Scientist: A tryptophan at the very end of the target chain sits in a patch of loops, and that patch is our binding site. The target is a pentapeptide repeat-containing protein from Burkholderia pseudomallei: MSTLSGNFFVLKNVDSDKILWQGIAASATAAIEAAVATGADLNGIDMCGFDLTGLSCGCAKMAGAEYKGATLRNANLAGSDFTGATFAGADLRGANFGGCVMKGANLSGAMVDEGTSFKGTEW

The starting design is a helical minibinder of 67 residues: NVLRRLMGRAGAKIRLAKETGSADLRKDYMRDAKSLTISIAIGKGLPPFEYSRASDKELIRKFEALQ

In silico complex, binder last:
Amino acid sequence: MSTLSGNFFVLKNVDSDKILWQGIAASATAAIEAAVATGADLNGIDMCGFDLTGLSCGCAKMAGAEYKGATLRNANLAGSDFTGATFAGADLRGANFGGCVMKGANLSGAMVDEGTSFKGTEW
Amino acid sequence: NVLRRLMGRAGAKIRLAKETGSADLRKDYMRDAKSLTISIAIGKGLPPFEYSRASDKELIRKFEALQ
């Protein structure tokens, strides 16, 4: 029997305040990875201001997701749907958006660097 | 300065694409150049859409205009 560790997380829709996922996780990244693993519809998920450094979460359903001011340094988001999502002011240095759907996404003021990839992205 | 480095790397990929005789490598270099140019556009506050749909020749022209 493994020792329970971590905090309780509640991941909510930005507009409706509806709970999209909740549970015990070691970190915000672990919580989101667990939510994605369930196949949950995470459209509109509110992650504003979250530290999601190193998040590994490909092929996610995150249309309309809110990452305003979030940290996504070195995150692997490849193959995900971010239609209409906002990354305004987010730290995207080192993030992999390869193959993502980015139609209507807002990246105003986002930080990027040489490690950030948009290879094969659809806008 | 990150923007200057992005410009240099995009330019280098375009140069490699023009020099190679390999169609496969040329595609890879231009895909890399497009990704770097999208990052440059974001860094300059320009809409990424105008760069993502560009053909190889259009991308080179748009990149040159950014310099």
């Amino acid at each position: 029997m493994s020792t329970l560790s971590g905090n309780f997380f509640v991941l909510k829709n930005v507009d409706s305040d509806k709970i999209l996922w909740q549970g015990i996780a070691a970190s915000a990244t672990a919580a989101i990875e667990a939510a994605v693993a369930t196949g949950a519809d995470l459209n509109g998920i509110d992650m504003c201001g979250f530290d999601l450094t190193g998040l590994s979460c490909g092929c996610a359903k995150m249309a309309g997701a809110e990452y305003k001011g979030a940290t996504l340094r070195n995150a692997n988001l490849a193959g995900s749907d971010f239609t209409g999502a906002t990354f305004a002011g987010a730290d995207l240095r080192g993030a992999n958006f390869g193959g993502c759907v980015m139609k209507g996404a807002n990246l105003s003021g986002a930080m990027v660097d040489e490690g950030t990839s948009f290879k094969g992205t659809e806008w | 300065n990150v923007l200057r480095r992005l410009m240099g790397r995009a330019g280098a990929k375009i140069r490699l694409a023009k020099e190679t005789g390999s169609a496969d490598l040329r595609k890879d270099y231009m895909r890399d150049a497009k990704s770097l140019t999208i990052s440059i556009a974001i860094g300059k506050g320009l809409p990424p859409f105008e760069y993502s749909r560009a053909s190889d020749k259009e991308l080179i022209r748009k990149f040159e205009a950014l310099q």

What are the comparisons based on?

Colleague: Every structure and every effect on binding comes from computational prediction, with nothing measured.

Scientist: What does p.Ile38Tyr do in the binder's second helix?

Colleague: It is predicted to bind worse. Ile38 rests against the target's Phe118 and that terminal tryptophan, Trp123. With tyrosine there is no reliable placement for the binder, perhaps because the larger ring crowds those aromatics.

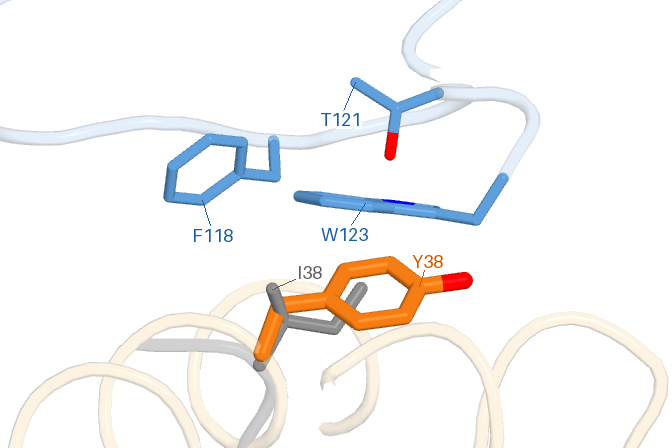
The p.Ile38Tyr site, with the old side chain in gray, the new one in orange, and target Phe118, Thr121 and Trp123 in blue. Dashes in these pictures mark polar contacts in a single prediction; the text counts only contacts that most of the models share.

Scientist: And p.Ile42Tyr, a turn further along?

Colleague: That variant is predicted to bind far worse. Ile42 nestles among target Leu107, Val112 and Phe118, a hydrophobic cluster suited to a branched aliphatic side chain. Tyrosine leaves the docking uncertain, and its bulk and hydroxyl may both fit poorly.

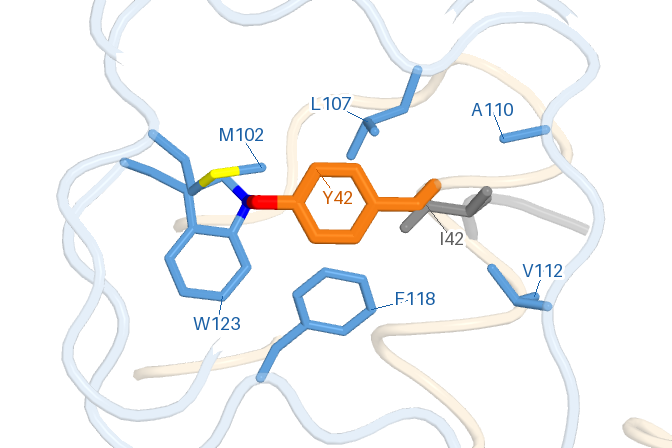
The p.Ile42Tyr site with target Leu107, Val112, Phe118 and their neighbors.

Scientist: How does p.Ser35Glu fare on the same helix?

Colleague: It is predicted to bind worse. Ser35 hydrogen-bonds to the backbone of target Phe118 and lies against both Phe118 and Lys119. Glutamate gives no dependable complex, suggesting that a long, charged side chain is awkward so near the target's backbone.

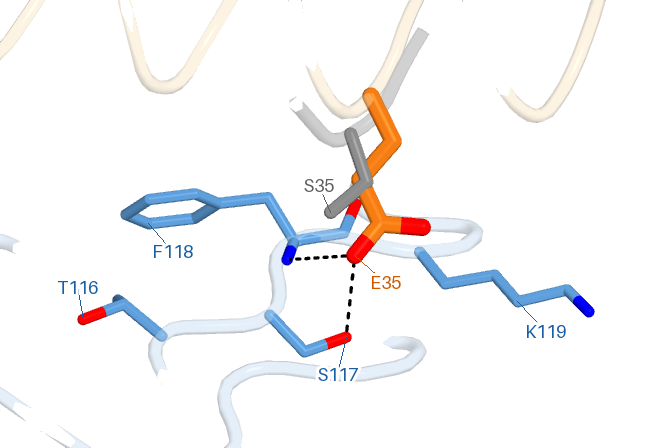
Mutation p.Ser35Glu beside target Thr116 through Lys119.

Scientist: What about p.Ser52Tyr in the third helix?

Colleague: This is predicted to bind worse, so the starting design remains the incumbent, our best so far. Ser52 touches target Trp123, possibly leaving little room for a ring, though the variant's position is too uncertain to show that.

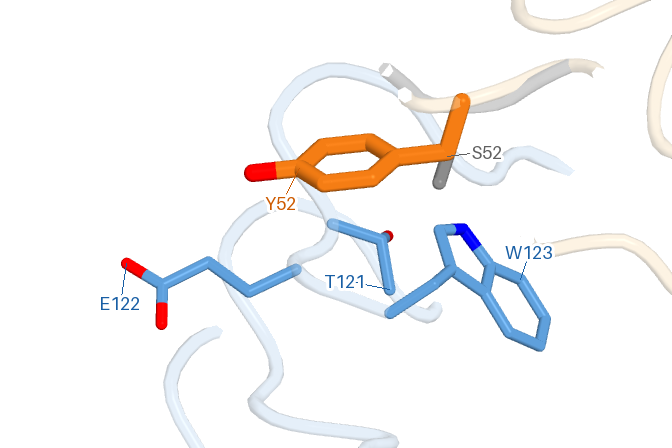
Mutation p.Ser52Tyr near target Thr121, Glu122 and Trp123.

Scientist: The next trial pairs p.Lys34Arg with p.Leu36Tyr in the second helix. What happens?

Colleague: The pair is predicted to bind far better and gives us a new incumbent. Neither original residue touches the target consistently, nor does Arg34, and Tyr36 only grazes target Glu114. Those contacts don't explain the gain, and neither mutation can be credited alone.

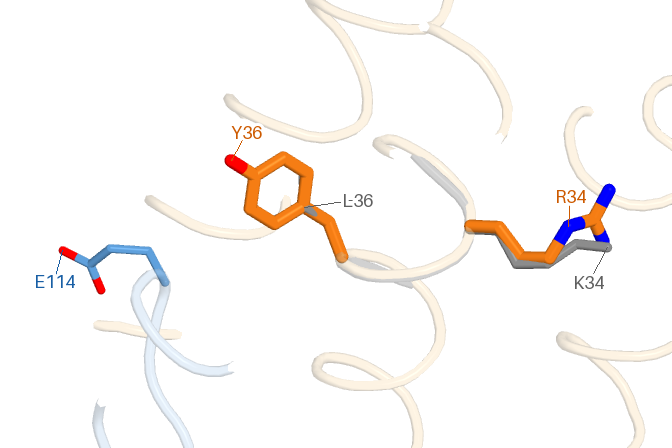
Mutations p.Lys34Arg and p.Leu36Tyr, with target Glu114.

Scientist: With those in place, how does p.Ser52Leu compare?

Colleague: It is predicted to bind far worse. Where serine sits against target Trp123, leucine yields no trustworthy arrangement. A hydrophobic side chain often suits a tryptophan, so I suspect size is the obstacle, as with tyrosine.

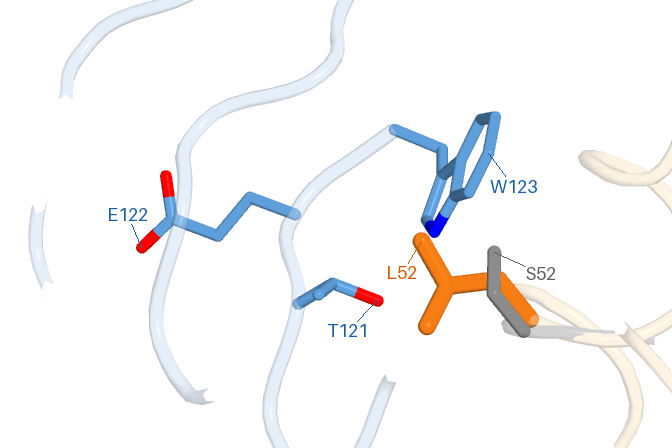
Mutation p.Ser52Leu alongside target Thr121 through Trp123.

Scientist: And p.Arg9Tyr in the first helix, with p.Arg53Met in the third?

Colleague: The double mutant is predicted to bind far worse. In the incumbent, Arg9 lies against target Glu114, and Arg53 hydrogen-bonds to the backbone of target Trp123. The variant has no settled docking. Methionine cannot donate that bond and tyrosine removes a positive charge near an acid, so either could contribute.

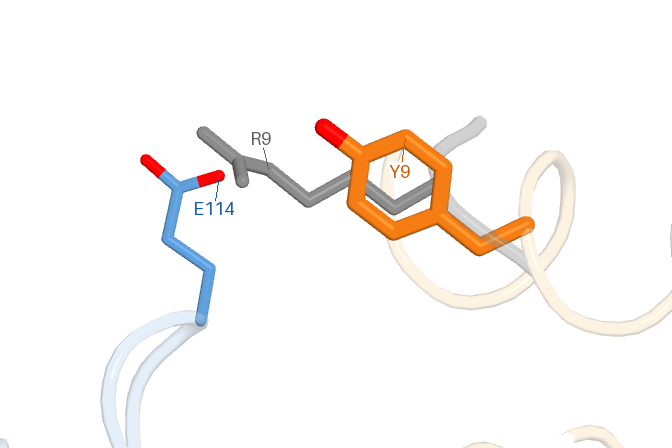
The p.Arg9Tyr site with target Glu114.

Scientist: What comes of combining p.Ser35Ala and p.Arg53Gln?

Colleague: That design is predicted to bind far worse. Ala35 still touches target Phe118 and Lys119 but lacks the hydrogen-bonding hydroxyl. Gln53 loses its backbone bond too, merely brushing target Trp123, and binder Arg31 stops packing against Lys119. The lost bonds are plausible causes, although their effects can't be separated.

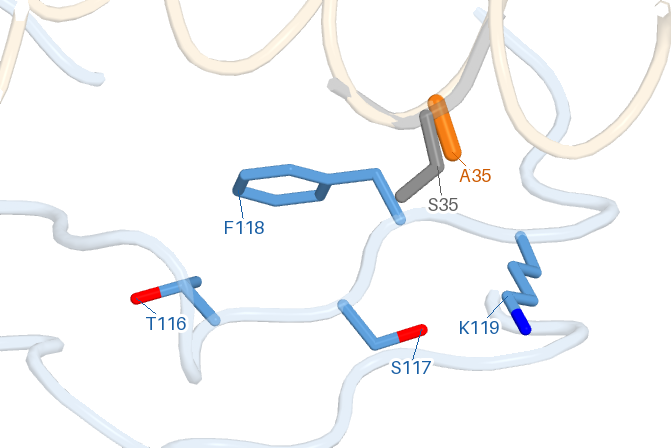
The p.Ser35Ala site with target Thr116 through Lys119.

Scientist: What does p.Gly43Val do in the second helix?

Colleague: With valine, the design is predicted to bind far better, and it becomes the incumbent. Gly43 has no consistent target contact, while Val43 just reaches target Val112. That seems little for so large a gain. Replacing a flexible glycine might also steady the helix.

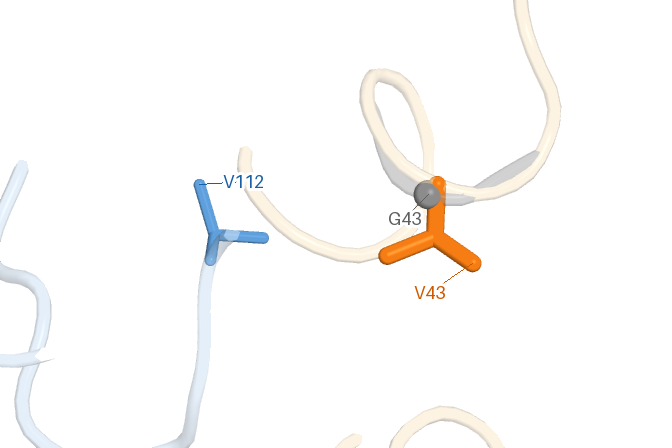
Mutation p.Gly43Val with target Val112.

Scientist: Staying on that helix, how about p.Asp32Ile with p.Ser35Thr?

Colleague: The combination is predicted to bind far worse. Thr35 preserves serine's hydrogen bond and packing, whereas Ile32 trades a salt bridge with target Lys119 for a glancing touch. This points toward the lost charge pair, without ruling out threonine's extra methyl.

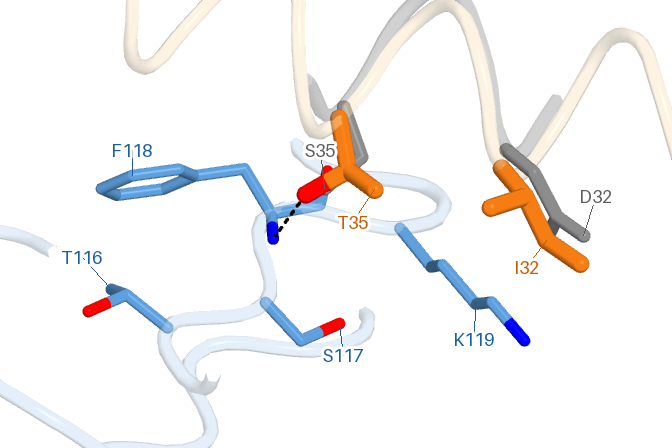
Mutations p.Asp32Ile and p.Ser35Thr beside target Thr116 through Lys119.

Scientist: And p.Pro48Asp, in the third helix?

Colleague: It is predicted to bind far worse. Pro48 lies against target Trp123, while aspartate makes no lasting contact, and binder Tyr36 also loses its light touch on target Glu114. Proline's nonpolar ring probably suits the indole better than a carboxylate does.

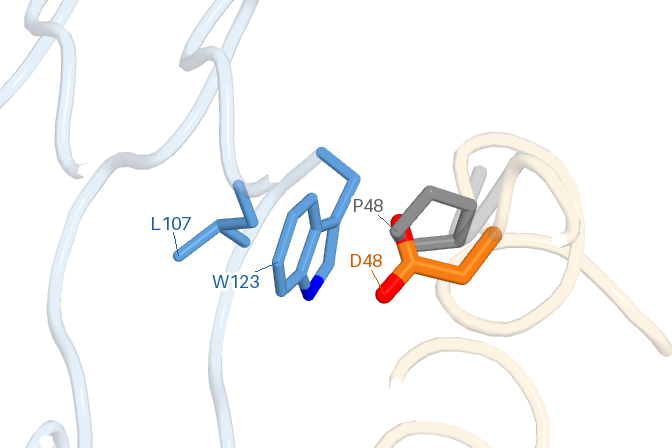
Mutation p.Pro48Asp with target Leu107 and Trp123.

Scientist: What if p.Ile42Tyr comes together with p.Pro48Met?

Colleague: Then the design is predicted to bind far worse. Ile42's place in the hydrophobic cluster and Pro48's contact with target Trp123 give way to an uncertain complex. Tyrosine at 42 is already unfavorable alone, so this says little about methionine.

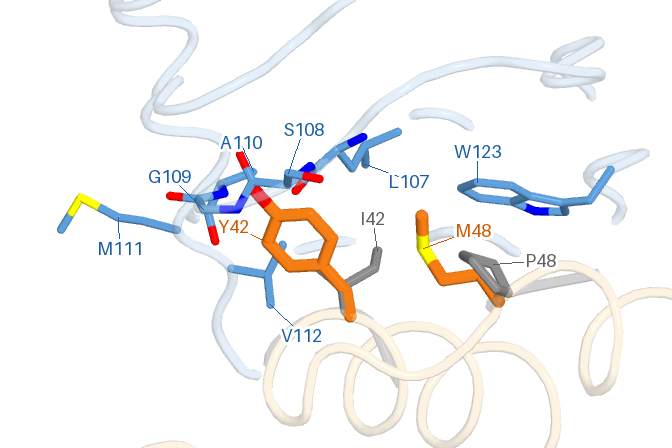
Mutations p.Ile42Tyr and p.Pro48Met overlaid on the incumbent's pose, with target Leu107 through Val112 and Trp123.

Scientist: How does p.Ser52Gly turn out?

Colleague: It is predicted to bind better and is carried forward. Gly52 itself hardly touches target Trp123, but binder Arg53 now packs against that tryptophan, and binder Ile42 reaches target Ala110. Removing the side chain may let the surfaces settle closer, which fits the tyrosine and leucine results here.

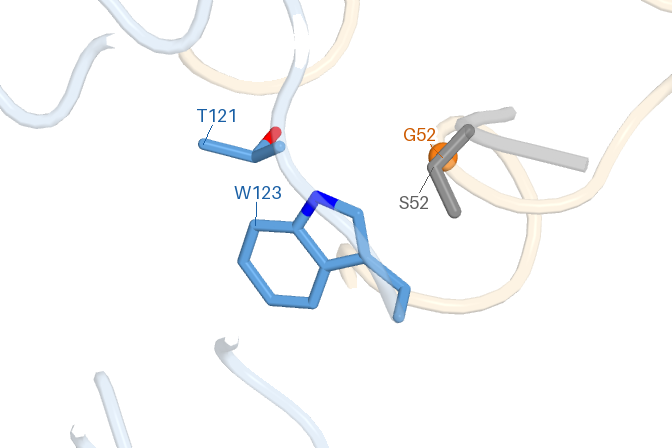
Mutation p.Ser52Gly with target Thr121 and Trp123.

Scientist: From that incumbent, what about p.Val2Ile in the first helix, plus p.Gly52Arg?

Colleague: This variant is predicted to bind far worse. Before the change, Val2 touches target Asp113 and Gly52 skims Trp123, and afterward the binder can't be placed reliably. Renewed bulk at 52 is my suspect, but the trial doesn't isolate it.

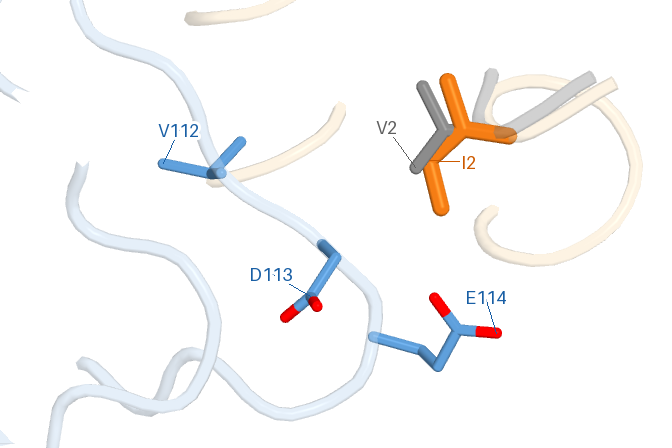
The p.Val2Ile site with target Val112, Asp113 and Glu114.

Scientist: What happens with p.Ser35Phe?

Colleague: It is predicted to bind far worse. Phe35 touches target Ser117 as well as Phe118 and Lys119, but the bond to Phe118's backbone is gone. Broader contact apparently can't replace a small, well-placed hydroxyl.

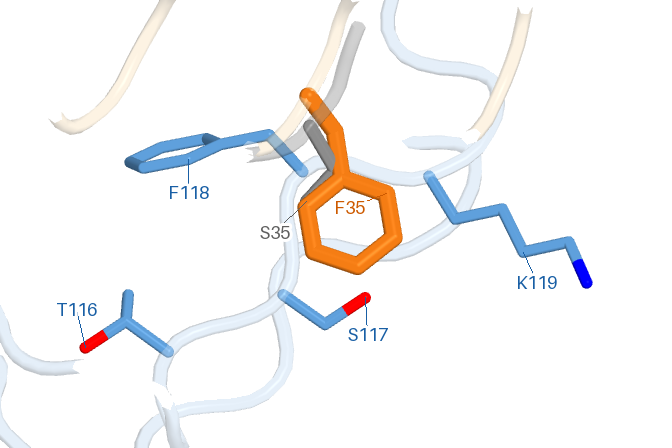
Mutation p.Ser35Phe alongside target Thr116 through Lys119.

Scientist: And p.Leu6Lys, in the first helix?

Colleague: The lysine variant is predicted to bind far worse. Like leucine, it rests against target Glu114, and it adds hydrogen bonds to the backbone of target Asp113 and Thr116. Binder Ser35 also gains a bond to target Lys119's backbone, and binder Pro48 reaches target Leu107. However, binder Arg5 loses its salt bridge with Glu114. That loss, or the cost of partly burying lysine's charge, may outweigh the additions.

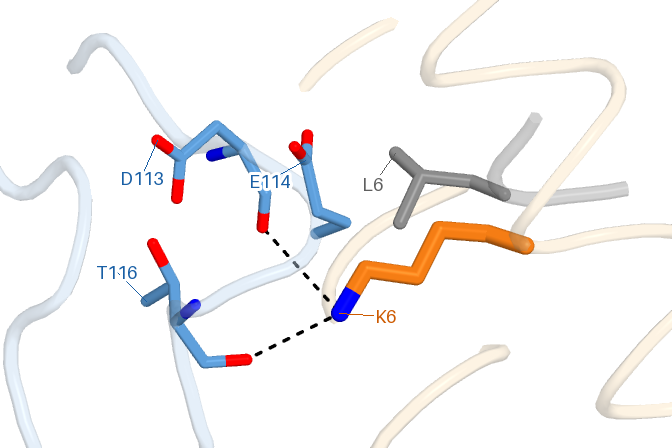
Mutation p.Leu6Lys with target Asp113, Glu114 and Thr116.

Scientist: How do p.Arg31Tyr and p.Tyr36Lys fare together in the second helix?

Colleague: The pair is predicted to bind far worse. Arg31 lies against target Lys119 despite their shared positive charge, and Tyr36 grazes target Glu114. Removing a repulsion and putting lysine near an acid both look sensible, yet no convincing complex emerges, and the contacts don't tell us why.

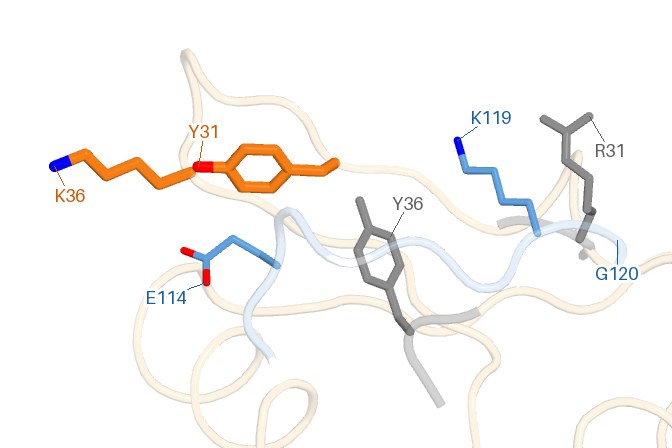
Mutations p.Arg31Tyr and p.Tyr36Lys overlaid on the incumbent's pose, with target Glu114, Lys119 and Gly120.

Scientist: Which design ranks highest overall?

Colleague: The one carrying p.Lys34Arg, p.Leu36Tyr, p.Gly43Val and p.Ser52Gly. It is predicted to bind far better than the start, with a confidently modelled interface. Its sequence is: NVLRRLMGRAGAKIRLAKETGSADLRKDYMRDARSYTISIAIVKGLPPFEYGRASDKELIRKFEALQ

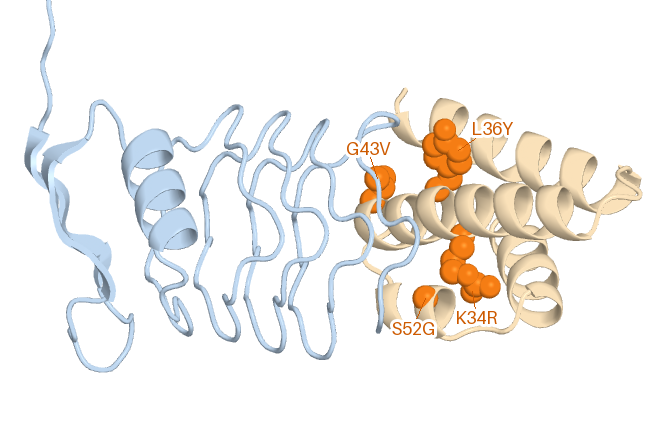
The whole final complex, with the target in pale blue, the binder in pale orange and side chains that differ from the start as orange spheres.

Scientist: So what does this target want from a binder?

Colleague: The predictions favor a closely fitted nonpolar center. Binder Ile38 and Ile42 share target Phe118, with Ile42 also covering Leu107, Ala110 and Val112. Target Trp123 is met by binder Ile38, Pro48, Phe49 and Arg53.

Around that center, they favor hydrogen bonds to the target's backbone from Ser35 and Arg53, and salt bridges from binder Arg5 to target Glu114 and binder Asp32 to target Lys119. They also prefer glycine at binder position 52, valine at 43, and Arg34 with Tyr36, although these make little or no direct contact.

They argue against tyrosine at 38 or 42, large side chains at 35 or 52, aspartate at 48 and lysine at 6. As Phe35 and Lys6 show, a design can gain contacts and still be predicted to bind worse.